# Antibody mutations against a Psychroflexus DUF4286 domain-containing protein

Target: MLIYNMTMNVDESIHLKWKQWLDESYIPSMLNTKKFSKALITQVMVNEEMGGITYSIQFTAPTESHLEAFQQVHKPKVESKFQQFKGKVVFFSSVLKVVSEH

Starting antibody Fv, numbered sequentially along each chain: VH: QVQLLESGGKLVKPGGSLRLSCAASGFTFSNYAMIWIRQAPGKGLEWISYISSDSDQIIYADSLMGRFTISRDNAKNSLYLQMNSLRTEDTAVYYCARDGRLDIPGGGFTFTIDHWGQGTLVTVSS VL: DIVMTQSPLSLPVTPGEPASISCRSSQSLVARDGINYLEWYLQKPGQSPQLLIYLVSNRYSGVPDRFSGSGSGTDFTLKISRVEAEDAGVYYCMQSLELPETFGGGTKVEIK

Here is the predicted structure of the unmutated complex.
């Protein structure tokens, strides 16, 4: 089980527009790929040095094959929609492997 | 290999209309935003319009005053520019351009114009 | 719109010598990520523009290492360490921070 994590640092001036886009466009687009079983949206509570508001959006991929298919087939199109936020939202992604849960 | 080929440029009288086309090949067209840029003879480059990969965001240069319409057909790998109420100052070579994804050394990515077509000449003259 | 200003307008250069082109923006091109959103393009005679440098200093694929970019904020420079005959053409800077993306007026490099 893998997690595709997208970290977004969002400028305060565009936060409302970005949040609407996140909820109405980005999250549905990711889930509609059928490569992720859920999305968890969290806010990082300490972000004083960079300013803005930082979110971690974690998508659970059931298998490595699901994540690979996402990266090959769907990722380019989803990322093309980030252009509208260039300069005001900073995007970082990482792939995490679930090692354990207690 | 990315290829962009514009067509439809010709001589048109002032007040006339013209539709430009751009045929894309060598990449998945539906994954990329596209841009029209023009260059008047002997002059610099002017950005004129942008369309997102699924057409949900369309932006025009203010100087066009609503006379031009950008569109795309992803099934045909084609970008279009409908030009109405043409003026002599619209005389230019019109370029089709791709808004490409480029990796940033150290992580992340950005978008900028990474590929241009060869252009098509539009002449607006009496 | 962000206004981009280039100098010089024309730059005659002897083959093998360096060339330097200046670009200035009407406002800072630094985004909140600390990155300056500035590109350089070359339009060779009779050709369409081609990407040389993105984000100030990153050479696009296939661009020779004699091309380098530098600068920050509102002031940017493209340098050619040893000009070759094939470097002739018009160089444009472009800001990619916001739409509409805007270009400088161009610098014509002529080989003498």
């Amino acid at each position: 089980m893998l997690i595709y994590n997208m970290t977004m640092n969002v400028d305060e001036s565009i936060h409302l527009k970005w949040k609407q886009w996140l909820d109405e466009s980005y999250i549905p687009s990711m889930l509609n790929t059928k490569k992720f079983s859920k999305a968890l949206i969290t806010q990082v509570m300490v972000n004083e040095e960079m300013g803005g508001i930082t979110y971690s959006i974690q998508f659970t991929a059931p298998t490595e094959s699901h994540l690979e298919a996402f990266q090959q087939v769907h990722k380019p199109k989803v990322e093309s929609k980030f252009q509208q936020f260039k300069g005001k939202v900073v995007f970082f992604s990482s792939v995490l492997k679930v090692v354990s849960e207690h | 290999q990315v290829q962009l080929l514009e067509s439809g440029g010709k001589l048109v009288k002032p007040g006339g209309s013209l539709r430009l086309s751009c045929a894309a090949s060598g990449f998945t067209f539906s994954n990329y935003a596209m841009i029209w840029i023009r260059q008047a003879p002997g002059k610099g480059l002017e950005w004129i319009s942008y369309i997102s990969s699924d057409s949900d965001q369309i932006i025009y240069a203010d100087s066009l005053m609503g006379r031009f319409t950008i569109s795309r057909d992803n099934a045909k790998n084609s970008l279009y520019l409908q030009m109405n109420s043409l003026r002599t100052e619209d005389t230019a070579v019109y370029y089709c351009a791709r808004d490409g994804r480029l990796d940033i050394p150290g992580g992340g990515f950005t978008f900028t114009i990474d590929h241009w077509g060869q252009g098509t000449l539009v002449t607006v003259s009496s | 719109d962000i206004v981009m200003t280039q100098s010089p307008l024309s730059l005659p250069v002897t083959p093998g010598e360096p060339a330097s082109i200046s670009c200035r923006s009407s406002q800072s091109l630094v985004a909140r990520d600390g990155i300056n959103y500035l590109e350089w393009y070359l339009q060779k005679p009779g050709q369409s523009p081609q990407l040389l440098i993105y984000l100030v200093s990153n050479r696009y694929s296939g661009v020779p290492d004699r091309f380098s970019g530098s600068g920050s904020g509102t002031d940017f420079t493209l340098k050619i360490s040893r000009v070759e005959a094939e470097d002739a053409g018009v160089y444009y800077c472009m800001q990619s921070l916001e739409l509409p993306e805007t270009f400088g007026g161009g610098t014509k490099v002529e080989i003498k």

Every structure and effect on binding described here comes from computation, not experiment.

## Trial 1: heavy D56K + light S96T + light E101Q

Q: What are these mutations likely to do to binding?

A: Likely diminish it greatly. Originally, light Ser96 hydrogen-bonds through its backbone to target Lys86, light Glu101 salt-bridges that lysine, and heavy Asp56 grazes target Lys81. The variant has no reliable pose, but removing acids beside lysines is a plausible cost.

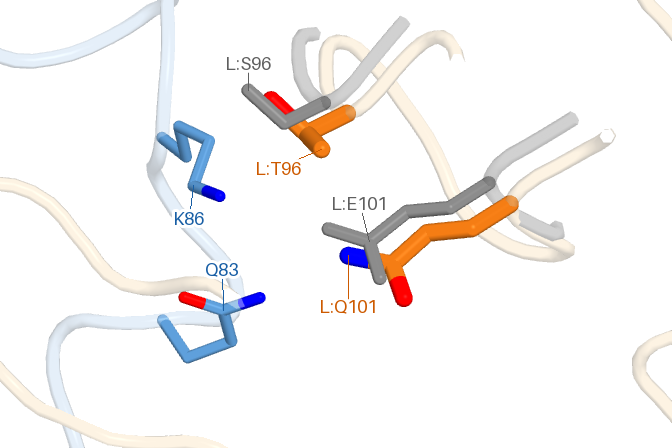
Light E101Q and S96T near target Gln83 and Lys86, with old side chains gray, new ones orange and target residues blue. Here and below, any dashes link polar atoms that lie close in one sampled model; the discussion ignores those that don't recur across predictions.

## Trial 2: heavy N31W + heavy S53L

Q: With these mutations, would you predict a stronger or weaker binder?

A: Weaker, by prediction. Heavy Asn31 rests against target Pro76 and Lys77, and heavy Ser53 hydrogen-bonds to target Ser80. Larger, hydrophobic replacements may suit this polar helix poorly, though the modelled pose is too uncertain to tell.

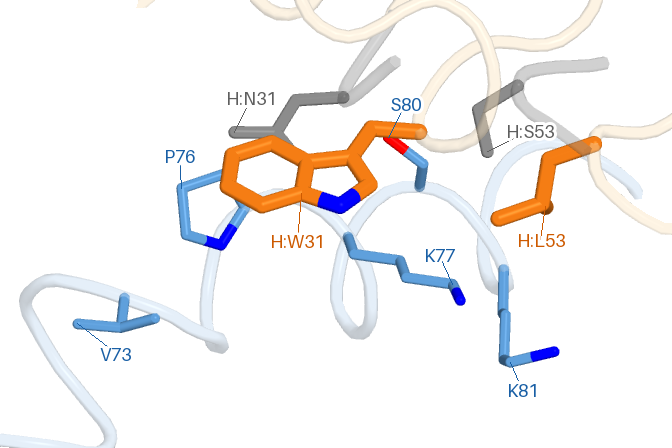
Heavy N31W and S53L near target Pro76, Lys77 and Ser80.

## Trial 3: heavy G108S + heavy F111L + light R32Y

Q: Summarise the predicted binding consequence of this variant.

A: Enhanced predicted binding, making this the running best. Light Tyr32 gives up arginine's salt bridge to target Asp11, keeps the hydrogen bond to target Asn9 and packs more broadly. Heavy Leu111 trades contact with target Glu79 for Phe82, while heavy Ser108 brushes target Phe91. The credit cannot be divided.

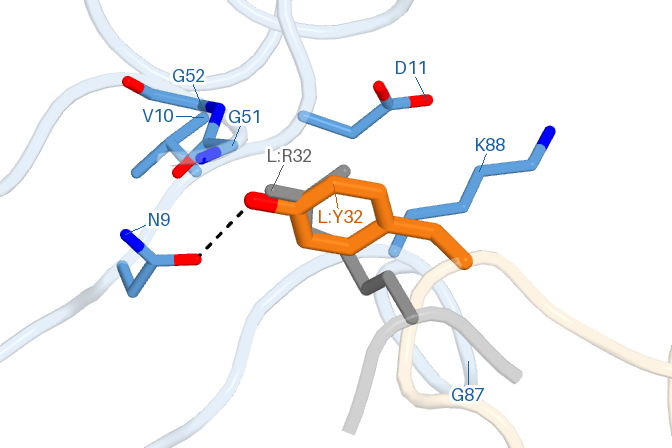
Light R32Y among target Asn9, Val10, Asp11 and Lys88.

## Trial 4: heavy S53D + heavy F109L + light D33L

Q: What is this combination likely to do to binding?

A: Likely diminish it sharply. In the running best, heavy Ser53 bonds to target Ser80, heavy Phe109 lies against target Glu79 and Phe82, and light Asp33 touches target Gly87. Losing the aromatic ring may matter, but no dependable pose emerges.

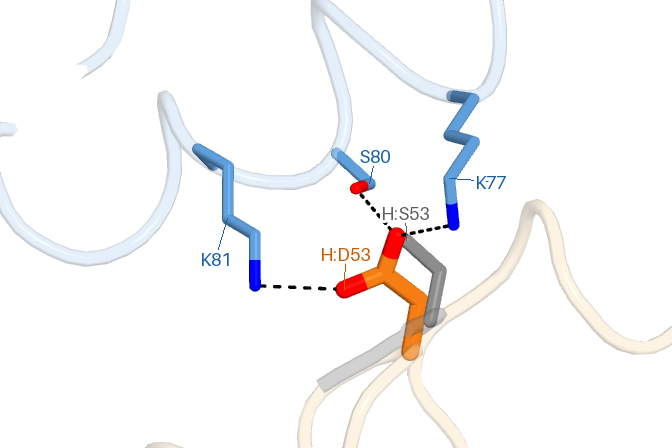
Heavy S53D near target Lys77, Ser80 and Lys81.

## Trial 5: heavy R101S

Q: If heavy R101S were made, would you expect a stronger or weaker binder?

A: Stronger, by prediction, and it becomes the running best. The salt bridge to target Glu79 becomes a hydrogen bond. Heavy Gly107 gains backbone bonds to target Ser93, and heavy Asp54 a salt bridge to target Lys77, though heavy Asp99 loses its bond to target Gln83. The smaller residue may let CDR-H3 settle against the target's strand.

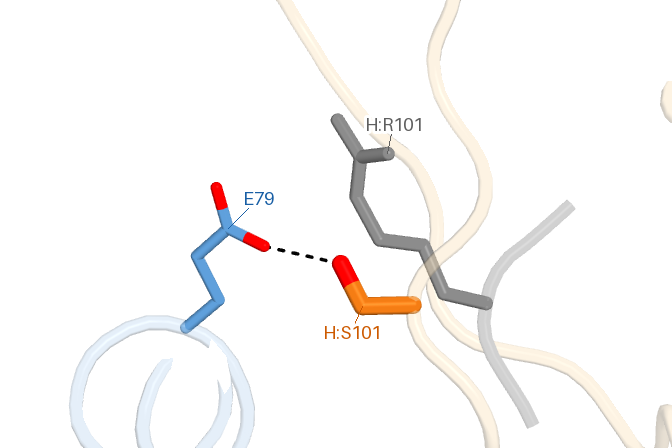
Heavy R101S beside target Glu79.

## Trial 6: light S96W

Q: Summarise the predicted binding consequence of light S96W.

A: Greatly reduced predicted binding. Tryptophan keeps the backbone bond to target Lys86 and adds packing there, but the pose shifts. Heavy Asp54 loses target Lys77 and heavy Leu111 loses target Phe82, suggesting the ring is too bulky.

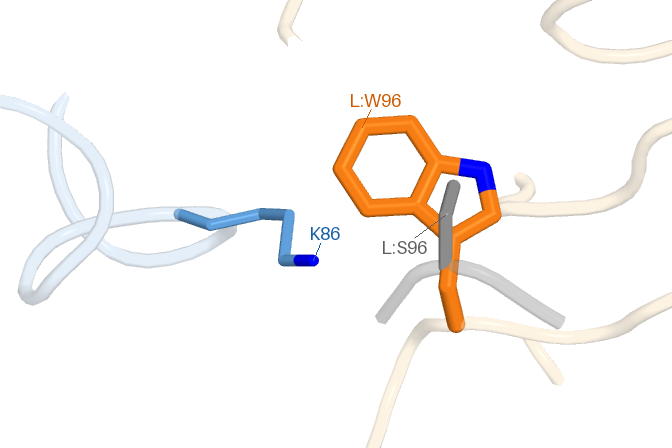
Light S96W beside target Lys86.

## Trial 7: heavy F109Y

Q: What's heavy F109Y likely to do to binding?

A: Likely diminish it severely. Heavy Phe109, in CDR-H3, nestles against target Glu79, Phe82 and Phe91. Tyrosine yields no trustworthy pose, perhaps because this largely hydrophobic site cannot accommodate its hydroxyl.

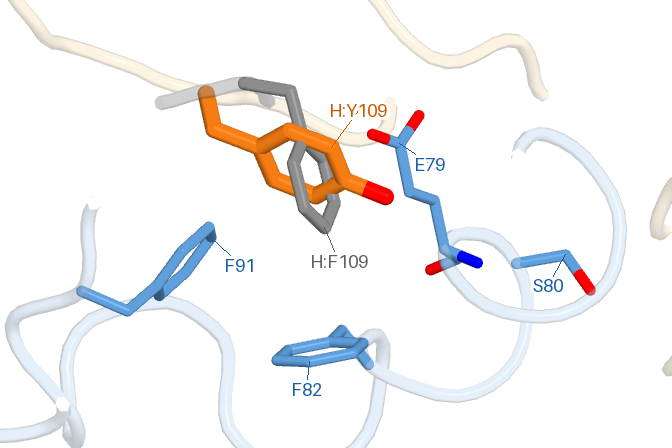
Heavy F109Y overlaid on the earlier pose, near target Glu79, Phe82 and Phe91.

## Trial 8: light A31G + light D33G

Q: With these mutations, would you predict a stronger or weaker binder?

A: Stronger, by prediction, giving a new running best. Light Ala31 and Asp33 pack on target Gly87, and Asp33 also on Val90, whereas the glycines only skim these residues. Between them, light Tyr32 gains target Val89, so a more flexible CDR-L1 may seat the tyrosine better.

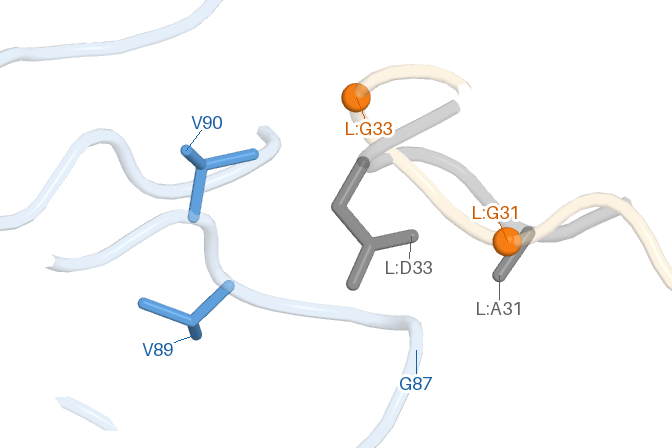
Light A31G and D33G near target Gly87, Val89 and Val90.

## Trial 9: heavy T110V + light I35V

Q: Summarise the predicted binding consequence of this pair.

A: Essentially unaltered predicted binding, so neither is kept. Heavy residue 110 only grazes target Lys86, and light residue 35 makes no lasting contact, before or after.

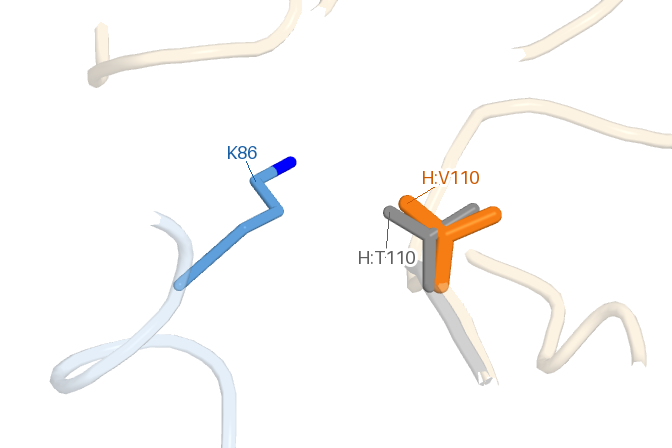
Heavy T110V near target Lys86.

## Trial 10: heavy S108K + heavy F109A + heavy L111N

Q: What are these mutations likely to do to binding?

A: Likely diminish it greatly. Heavy residues 108 and 109 lose their hold on target Phe82, Phe91 and Phe92, and heavy Asn111 no longer reaches target Ser80 or Phe82. The bonds to target Ser93 also disappear. Stripping hydrophobic side chains from CDR-H3 probably loosens the loop.

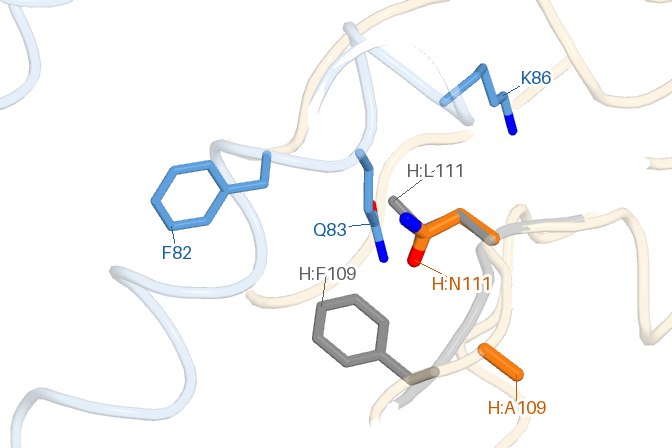
Heavy L111N and F109A near target Phe82, Gln83 and Lys86, with the old binder overlaid on the new pose.

## Trial 11: light Y32R

Q: If light Y32R were made, would you expect a stronger or weaker binder?

A: Neither; predicted binding is comparable, and tyrosine stays. Arginine regains the salt bridge to target Asp11 and bonds to the target's Met50 and Gly51 backbone, but loses packing on target Val10 and Val89. The exchange seems even.

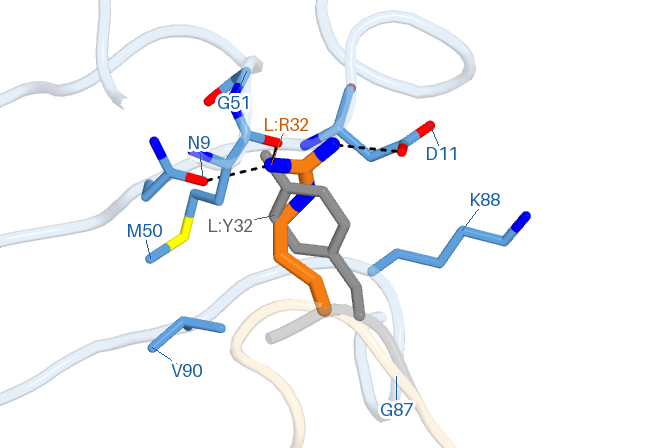
Light Y32R near target Asn9, Asp11, Met50 and Gly51.

## Trial 12: heavy S53E

Q: Summarise the predicted binding consequence of heavy S53E.

A: Little change in predicted binding, so serine stays. Glutamate preserves the hydrogen bond to target Ser80 and adds a salt bridge to target Lys81. That lysine already pairs with heavy Asp54, which may limit the benefit.

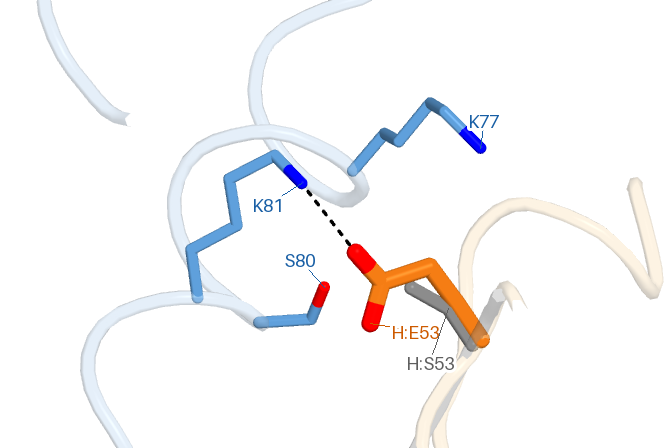
Heavy S53E near target Lys77, Ser80 and Lys81.

## Trial 13: heavy Y50D + heavy L111M

Q: What is this pair likely to do to binding?

A: Likely diminish it sharply. Heavy Tyr50, in CDR-H2, packs against target Gln83, which the short aspartate does not reach. Heavy Met111 retains target Phe82 and Gln83 but loses Ser80. Either loss could contribute.

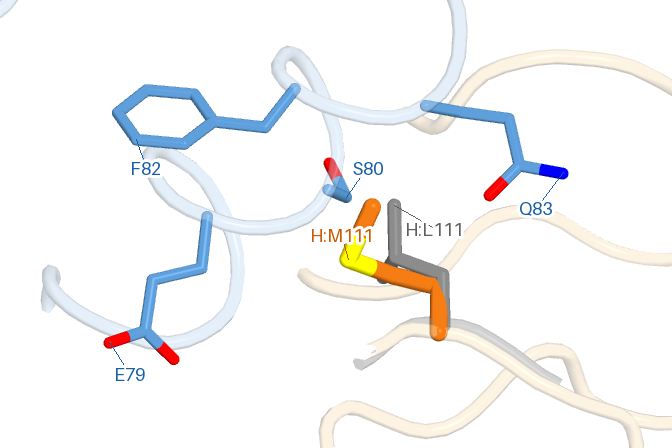
Heavy L111M near target Ser80, Phe82 and Gln83.

## Trial 14: heavy Y32Q + light G31Y

Q: With these mutations, would you predict a stronger or weaker binder?

A: Weaker, by prediction. Heavy Gln32 loses most of tyrosine's contact with target Pro76. Light Tyr31 packs on target Gly87, Lys88 and Val90, but neighbouring light Tyr32 loses target Val10 and its backbone bond to Gly87, hinting at crowding.

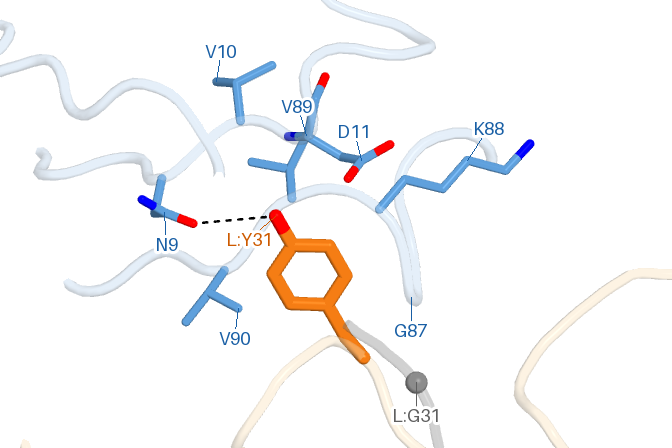
Light G31Y near target Gly87, Lys88 and Val90.

## Trial 15: heavy N31Y + heavy D54E + heavy F109I

Q: Summarise the predicted binding consequence of this variant.

A: Greatly reduced predicted binding. Heavy Tyr31 gains target Pro76 but loses the backbone bond to target Ser80. Heavy Glu54 keeps the salt bridge to target Lys81 but not Lys77. Heavy Ile109 swaps packing on target Phe91 for a backbone bond. No single cause is isolated.

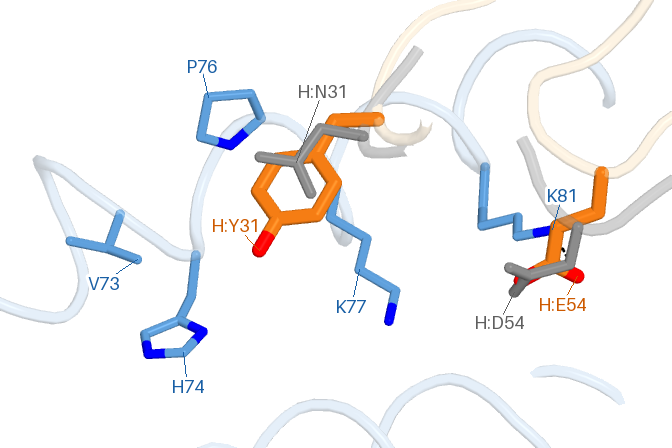
Heavy N31Y and D54E near target Pro76, Lys77 and Lys81.

## Trial 16: heavy S53R + light S96I

Q: What are these mutations likely to do to binding?

A: Likely diminish it severely. Heavy Ser53 bonds to target Ser80, and light Ser96 to target Lys86. The variant cannot be placed reliably. Arginine may repel target Lys77 and Lys81, and isoleucine may crowd its site.

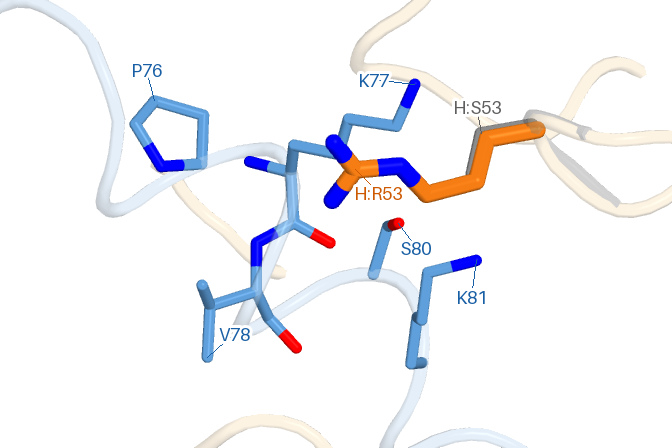
Heavy S53R overlaid on the earlier pose, near target Lys77, Ser80 and Lys81.

## Trial 17: heavy S108G + heavy L111A + light Y32N

Q: With these mutations, would you expect a stronger or weaker binder?

A: Much weaker, by prediction. Heavy Gly108 loses the bond to target Phe91, heavy Ala111 loses target Ser80 and Phe82, and light Asn32 loses target Val10 and Val89. New hydrogen bonds apparently cannot replace the packing.

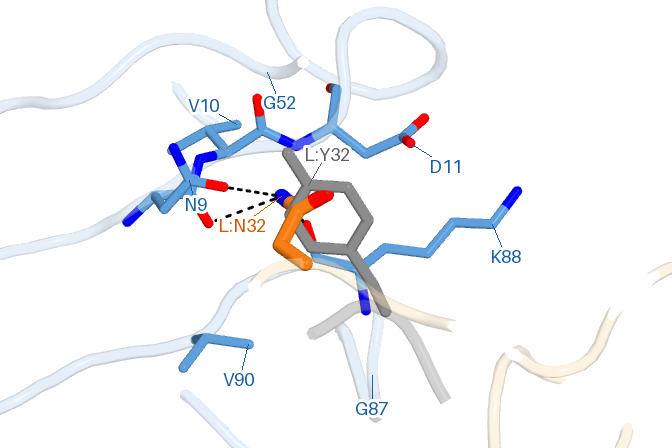
Light Y32N near target Asn9, Val10, Asp11 and Lys88.

## Trial 18: heavy Y32E

Q: Summarise the predicted binding consequence of heavy Y32E.

A: Roughly unaltered predicted binding, so it is not kept. Contact with target Pro76 fades, and heavy Ser53 loses its bond to target Ser80. This tolerance suggests that light G31Y was the costlier mutation in trial 14.

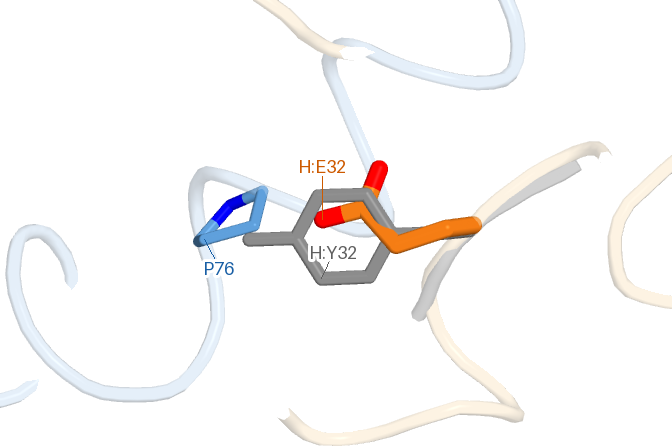
Heavy Y32E beside target Pro76.

## The overall best

The design from trial 8 carries heavy R101S + G108S + F111L and light A31G + R32Y + D33G. It has a confidently modelled interface and is predicted to bind far better than the start.

Its sequence: VH: QVQLLESGGKLVKPGGSLRLSCAASGFTFSNYAMIWIRQAPGKGLEWISYISSDSDQIIYADSLMGRFTISRDNAKNSLYLQMNSLRTEDTAVYYCARDGSLDIPGGSFTLTIDHWGQGTLVTVSS VL: DIVMTQSPLSLPVTPGEPASISCRSSQSLVGYGGINYLEWYLQKPGQSPQLLIYLVSNRYSGVPDRFSGSGSGTDFTLKISRVEAEDAGVYYCMQSLELPETFGGGTKVEIK

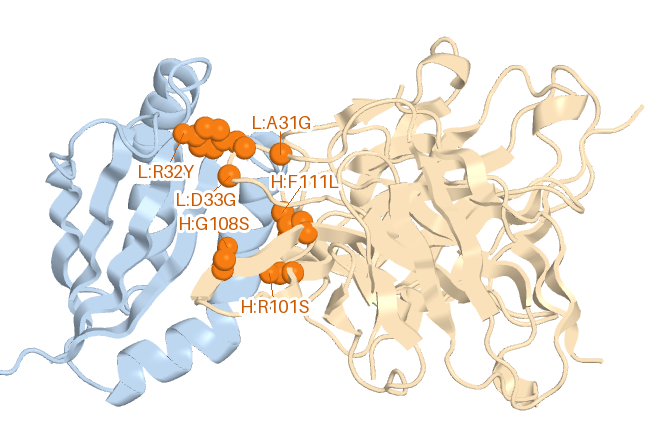
The final complex, with the target pale blue, the binder pale orange and mutated side chains as orange spheres.

## What this target wants

The predictions favor a hydrophobic CDR-H3 core, with heavy Phe109 against target Phe82 and Phe91 and heavy Leu111 against target Phe82 and Gln83. They prefer serine to arginine at heavy 101, with heavy Gly107 and Ser108 bonding along the target's strand. Light 32 suits a large residue, tyrosine or arginine, flanked by glycines.

Around this core, the favored designs keep heavy Tyr50 on target Gln83, heavy Asp54 by target Lys77 and Lys81, and light Glu101 by target Lys86. Heavy 53 accepts serine or glutamate, and heavy 32 and 110 tolerate the changes tried.

The clearest things to avoid are tyrosine at heavy 109 and tryptophan at light 96. Combined mutations also argue, less directly, against shrinking the core, adding bulk at heavy or light 31, and placing positive charge near the target's lysines.